Engineer: What is the target, and where does the binder sit?

Analyst: It is an NAD(P)H oxidoreductase from Alphaproteobacteria. The binder, a nanobody, is modelled against its last helix, the neighbouring strands and the C-terminal tail. All structures and binding outcomes here are computed predictions, not measurements.

Engineer: The target sequence is: MRASNRGAMMTPKALILFAHPDEDGSSAGASLLNRIEGEPDIEVRRLYDLYPDFNVDVEVEQAAWEAADVIVLQHPFYWYSSPALLKEYLDVVLEHNWAYGTEGKALAGKSLLTVTTAASREENYRPDGYNKFPVETLLLPFEATANLCSMTYEKPVVVYDADRIELEALTAAGEGYVQTLRHLLARHAGGEGAAQ

The starting nanobody, numbered sequentially rather than by an antibody scheme, is: EVKLVESGGGLVQPGGSLRLSCAASGSISSLDYVGWYRQTPGKQRDLVADITSSGNIVYGDSVKGRFTISRDNTKNTVYLQMNSLKPEDTAVYYCYGFVPFSTPYWGQGTQVTVSS

Here is the predicted structure of the unmutated complex.
Amino acid sequence: MRASNRGAMMTPKALILFAHPDEDGSSAGASLLNRIEGEPDIEVRRLYDLYPDFNVDVEVEQAAWEAADVIVLQHPFYWYSSPALLKEYLDVVLEHNWAYGTEGKALAGKSLLTVTTAASREENYRPDGYNKFPVETLLLPFEATANLCSMTYEKPVVVYDADRIELEALTAAGEGYVQTLRHLLARHAGGEGAAQ
Amino acid sequence: EVKLVESGGGLVQPGGSLRLSCAASGSISSLDYVGWYRQTPGKQRDLVADITSSGNIVYGDSVKGRFTISRDNTKNTVYLQMNSLKPEDTAVYYCYGFVPFSTPYWGQGTQVTVSS
């Protein structure tokens, strides 16, 4: 019997899949990643940089998912969902009998977290608000995906008002991003590790 | 803003039990993760147990099967039932509350000492 790759001697790792088509580099999402730079045990894959033609290298991406204990889907909120490349990515990477199905155990027990940047204010994502629905409700297809793949779905993180957020608040959110990932990794390490 | 206050620590013999409580001044239903860390001298804080707002629970490997975390949202309280205590469980236990992307809330800590 093959033992889990997440045994007591392995350090848990996080994988951030950043799906943002905007290349000007000033987006809130890109700024959040600045705080991640240099963190051990966190890999960032910028999907639009890697796959501008939508030709996803499935074997490479599956290896990256297998090496991680926490998978983050970080994307802007486009048309109440994600950018197109994230959808294509999931369609081809999450294969039958790898991610799900009778023999598909590759992702079992891993965490899935969505980090979504929305241009509108939080008040607009309520039944009495302009957009009528909480963002968490609009992200339910990702929860269904995590459940099918036997992953633990973490409560989504939404960064509201992303076009108007001030630098100080964005810097604080980036620091919170690191702390969030450290906490999730601690949940996978069997209790070892520091909370700061 | 939430403030967390622990209680229930103390001195207990090996094999004994203690129940820690963590009372919150604000609503614990607003926290996505609530739980307990512990710290021994010279070491970093280790996750003992936490529970999410959806009820997902994680235990540290050294306490699994002996400790039980629970939350009571109506009393704004998180509990840690500690059974079959060992000298290795001696530590300061901190209540912890967390909303992702925000600064975590920490209690002041309560000492648990397991000694003959």

What does P100→L do in the binder's CDR3?

Analyst: It is predicted to boost binding. Proline touches only target T180, while leucine also reaches K155 and V157, so the longer nonpolar side chain probably fills space between helix and strand. L100 joins the parent sequence, the best design so far, on which each variant is built and against which it is judged.

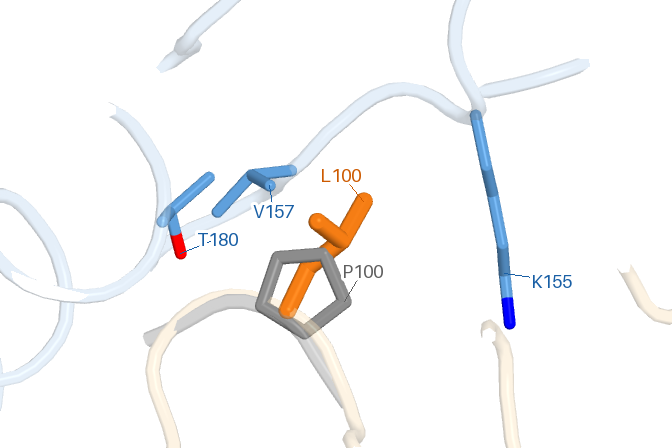
P100→L with target K155, V157 and T180, showing the old side chain in gray, the new in orange and target residues in blue. The close-ups each come from a single predicted structure, whose polar contacts are dashed; the description keeps to bonds found in a majority of the models.

Engineer: And D50→S, in CDR2?

Analyst: That is expected to hurt badly. Aspartate hydrogen-bonds to target H183 and forms a salt bridge with R187. Serine hydrogen-bonds to R187 but gives up both the charge pairing and the H183 bond, which likely explains the drop. D50 stays.

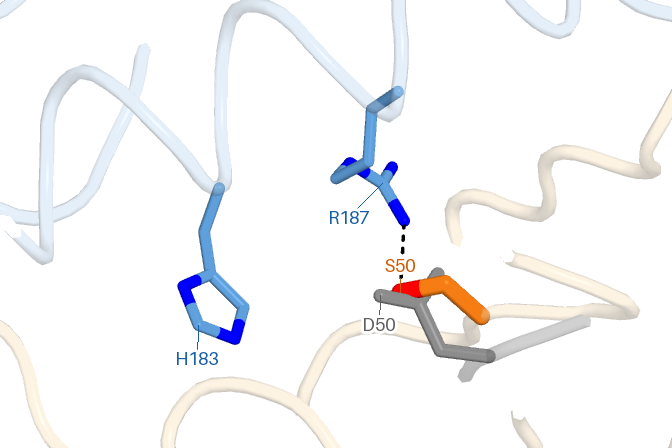
D50→S beside target H183 and R187.

Engineer: What about F101→I + P104→I in CDR3?

Analyst: The pair is predicted to diminish binding sharply and is dropped. Binder F101 sits in a largely nonpolar pocket between the target's strands and helix. Isoleucine keeps most of those contacts but misses target V159, while position 104 only grazes the target either way. Poorer pocket filling is plausible, though neither change is isolated.

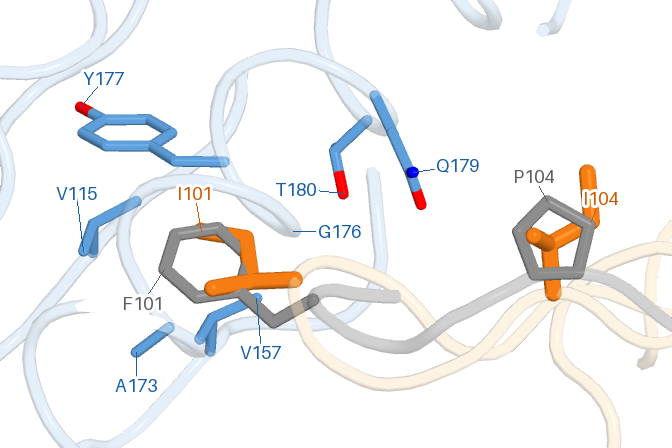
F101→I + P104→I with target V115, V157, A173, G176, Y177, Q179 and T180.

Engineer: How does Y96→P fare, at the start of CDR3?

Analyst: It is expected to hurt, so Y96 remains. Tyrosine lies against target H183 and hydrogen-bonds to it, whereas proline makes no lasting contact. Binder F98 and F101 also lose packing against the helix, suggesting that proline disturbs the loop.

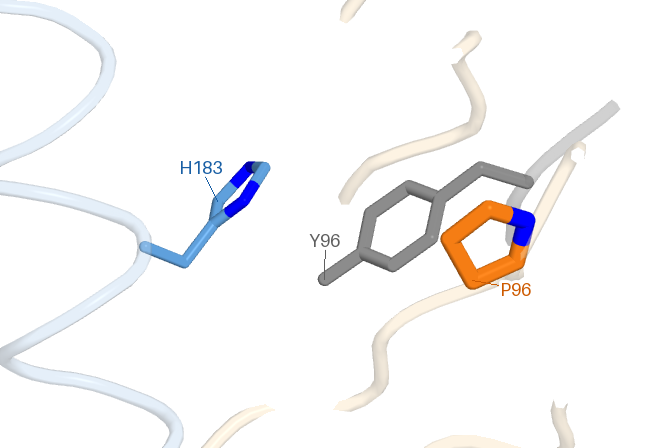
Y96→P beside target H183.

Engineer: What happens with Y33→E in CDR1?

Analyst: Predicted binding falls steeply. Tyrosine hydrogen-bonds to target E154 and rests against H183 and R187. Glutamate gains a salt bridge to R187 and a hydrogen bond to H183, but puts its negative charge near E154, and binder D50 and N56 each lose a hydrogen bond. Those costs apparently outweigh the gains, and the change is rejected.

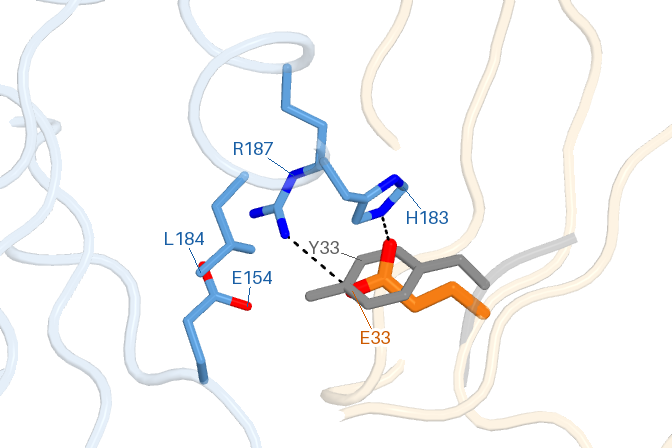
Y33→E among target E154, H183, L184 and R187.

Engineer: And F101→Y + S102→A in CDR3?

Analyst: This variant is expected to hurt greatly and is set aside. In the parent sequence, F101 fills the pocket and S102 brushes target G176 and Q179. The variant cannot be placed reliably, so its contacts offer no explanation. Burying a tyrosine hydroxyl could be costly, but that is conjecture.

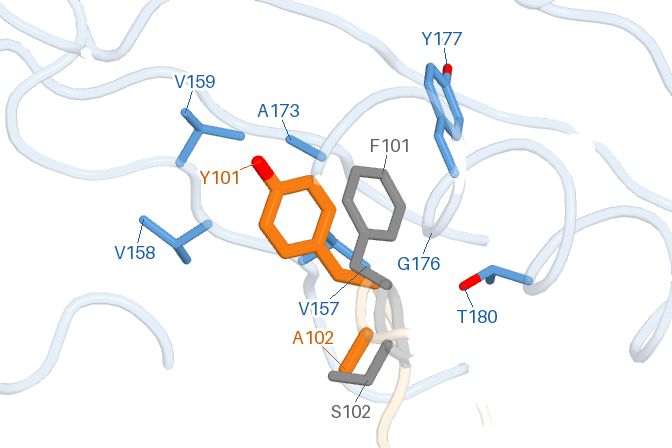
F101→Y + S102→A with target V157, V158, V159, A173, G176, Y177 and T180.

Engineer: What of D32→W + N56→E, in CDR1 and CDR2?

Analyst: Together they are predicted to diminish binding severely. Tryptophan replaces a salt bridge to target K155 with simple packing, and glutamate hardly reaches R187, to which asparagine hydrogen-bonds. Either change could be responsible, and neither is kept.

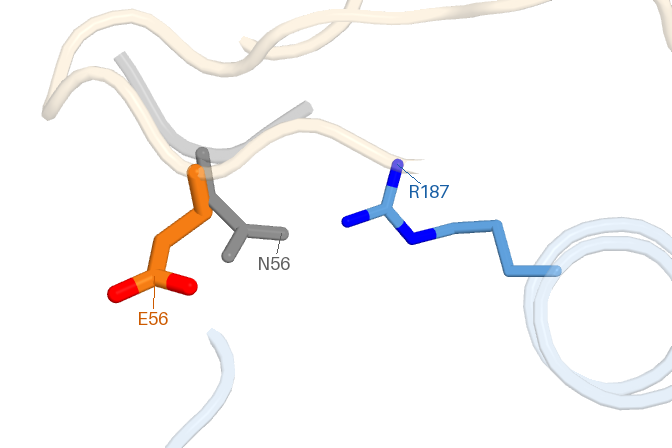
N56→E beside target R187.

Engineer: How about Y33→F + V58→F, in the same two loops?

Analyst: These are expected to help. F33 loses the hydrogen bond to target E154 but touches L184 as well as H183 and R187. At 58, valine meets only R187, while phenylalanine extends to G190 and G191. Broader packing may be the reason, though this variant alone cannot divide the credit. Both enter the parent sequence.

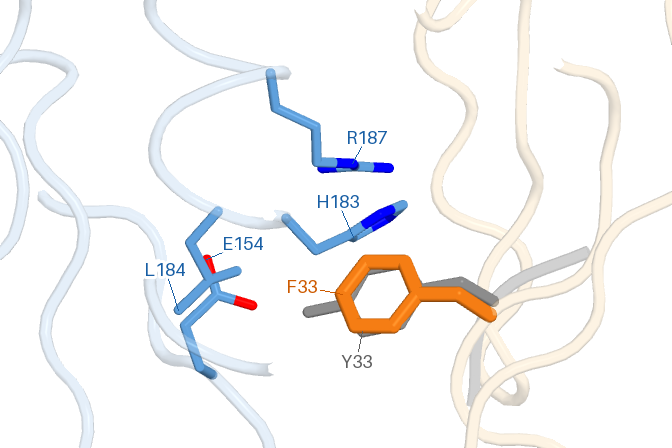
Y33→F among target E154, H183, L184 and R187.

Engineer: What does F33→W + S102→Q do?

Analyst: It is predicted to diminish binding, so the parent sequence stands. Tryptophan keeps target H183 and L184 but loses R187, while glutamine, like serine, only skims G176 and Q179. The larger ring may fit less well, although Q102 could contribute.

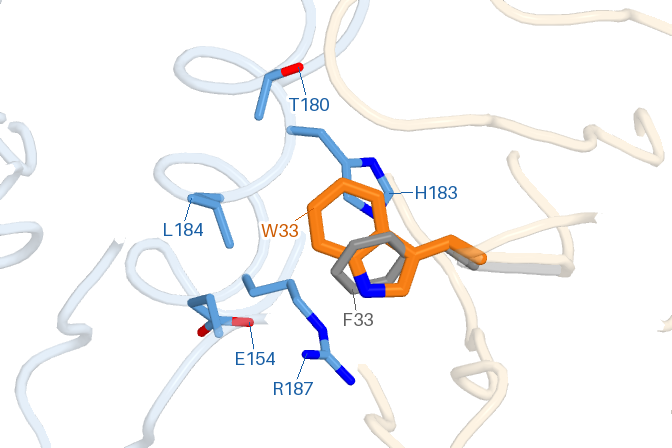
F33→W with target E154, T180, H183, L184 and R187.

Engineer: And F33→Y alone?

Analyst: Predicted binding is essentially unchanged, and F33 stays. Tyrosine regains the hydrogen bond to target E154 and gives up L184. Since either ring serves, the earlier paired gain probably comes from V58→F.

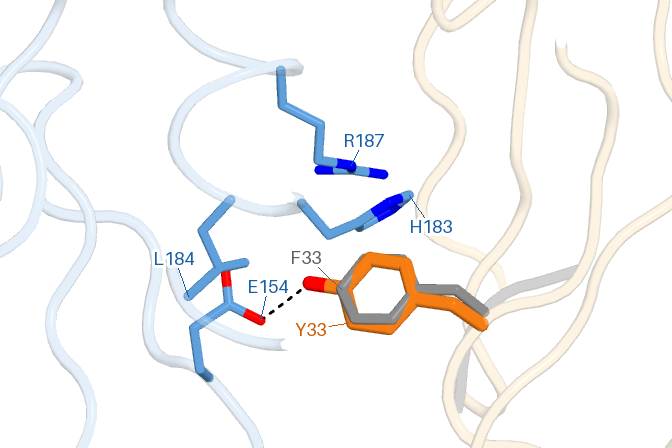
F33→Y among target E154, H183, L184 and R187.

Engineer: What about F33→S?

Analyst: That is expected to hurt a great deal and is discarded. Phenylalanine covers target H183, L184 and R187, whereas serine scarcely reaches H183. Binder Y37 also loses its packing against H183. This stretch of helix seems to need a ring's broad surface.

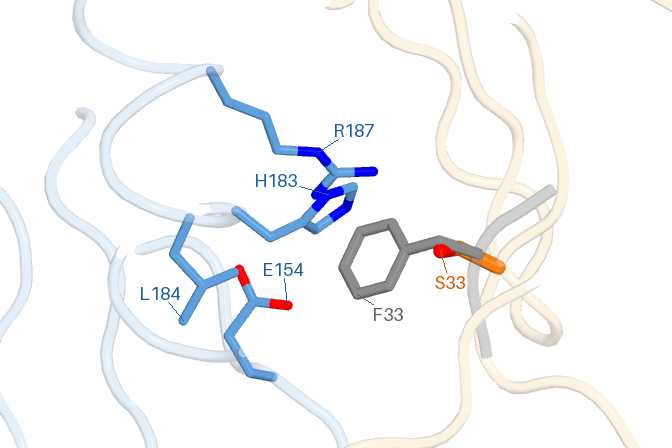
F33→S among target E154, H183, L184 and R187.

Engineer: Back in CDR3, how does F101→W fare?

Analyst: A large loss of binding is predicted, so F101 remains. Tryptophan still occupies the pocket and adds target V159, but no longer packs against G176 and T180, though the backbone hydrogen bond to T180 survives. The bulkier ring probably sits less snugly against the helix.

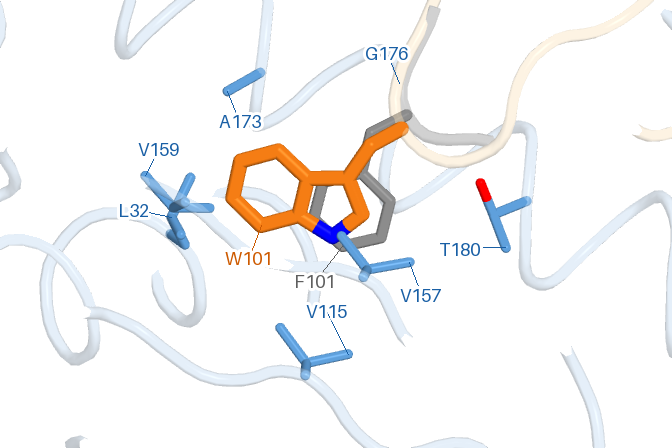
F101→W with target L32, V115, V157, V159, A173, G176 and T180.

Engineer: And F101→D?

Analyst: It is predicted to diminish binding drastically and is not adopted. Phenylalanine touches target L32, V115, V157, A173, G176, Y177 and T180, but aspartate retains only A173. A short, charged side chain presumably cannot fill this pocket or repay the cost of shedding water.

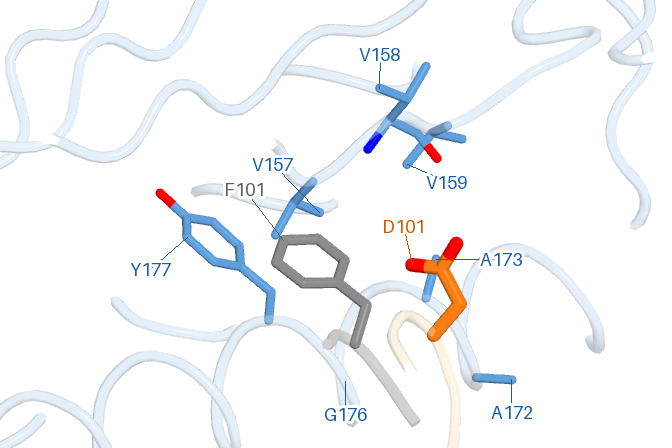
F101→D with target V157, V158, V159, A172, A173, G176 and Y177.

Engineer: What comes of F33→Y + N56→S?

Analyst: The pair is expected neither to help nor to hurt, and the parent sequence is retained. Tyrosine keeps the ring's contacts and bonds to target E154, while serine loses asparagine's hydrogen bond to R187. That bond looks dispensable here, so its loss alone is unlikely to explain D32→W + N56→E.

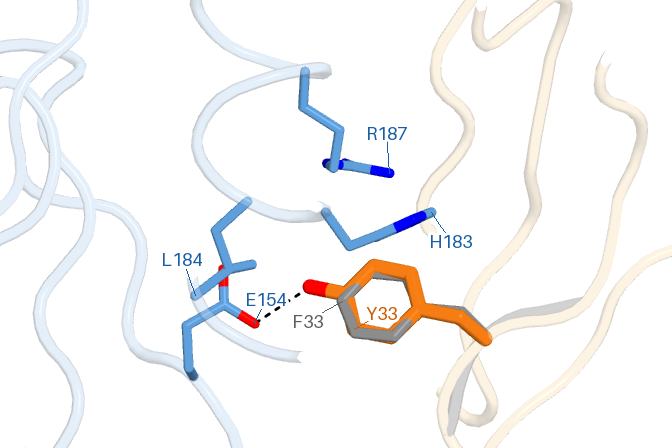
F33→Y beside target E154, H183, L184 and R187.

Engineer: And F33→W + N56→S?

Analyst: This is expected to hurt, and neither change is carried forward. Tryptophan again loses target R187, and S56 only grazes it. Because the same serine is tolerated alongside tyrosine, tryptophan is the likely cause.

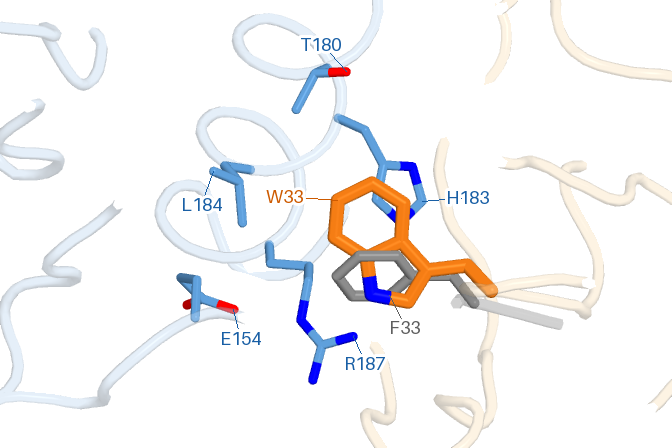
F33→W beside target E154, T180, H183, L184 and R187.

Engineer: Which design is best overall?

Analyst: The one carrying Y33→F + V58→F + P100→L. It is predicted to bind far better than the start, with a confidently modelled interface.

Its sequence is: EVKLVESGGGLVQPGGSLRLSCAASGSISSLDFVGWYRQTPGKQRDLVADITSSGNIFYGDSVKGRFTISRDNTKNTVYLQMNSLKPEDTAVYYCYGFVLFSTPYWGQGTQVTVSS

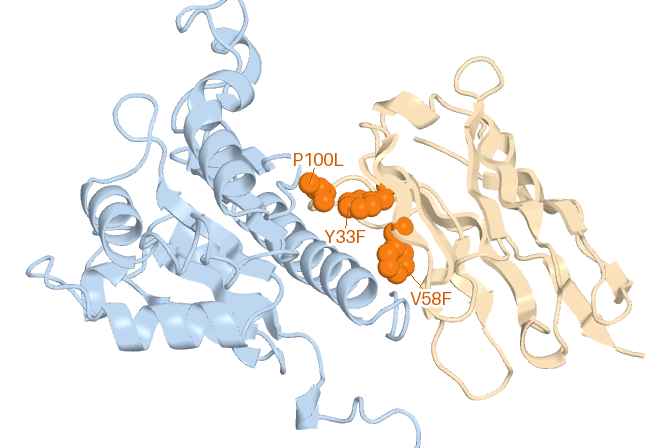
The whole final complex, with the target pale blue, the binder pale orange and the side chains from Y33→F + V58→F + P100→L as orange spheres.

Engineer: So what does this target want from a binder?

Analyst: The predictions favor phenylalanine at binder position 101, in the pocket between strands and helix, with leucine at 100 spanning target K155, V157 and T180. Along the helix, they favor phenylalanine or tyrosine at 33, tyrosine at 96 against target H183, and aspartate at 50 engaging both H183 and R187. Phenylalanine at 58 extends the packing toward the target's tail, which the nanobody framework also holds. Aspartate at 32 seems worth keeping opposite target K155, though the evidence comes from a paired change, while 56 can accept serine.

They disfavor charge or extra bulk at 101, a small, acidic or oversized residue at 33, proline at 96, and losing the charge at 50. Side chains that match the available space fare better in the predictions than those that are merely larger.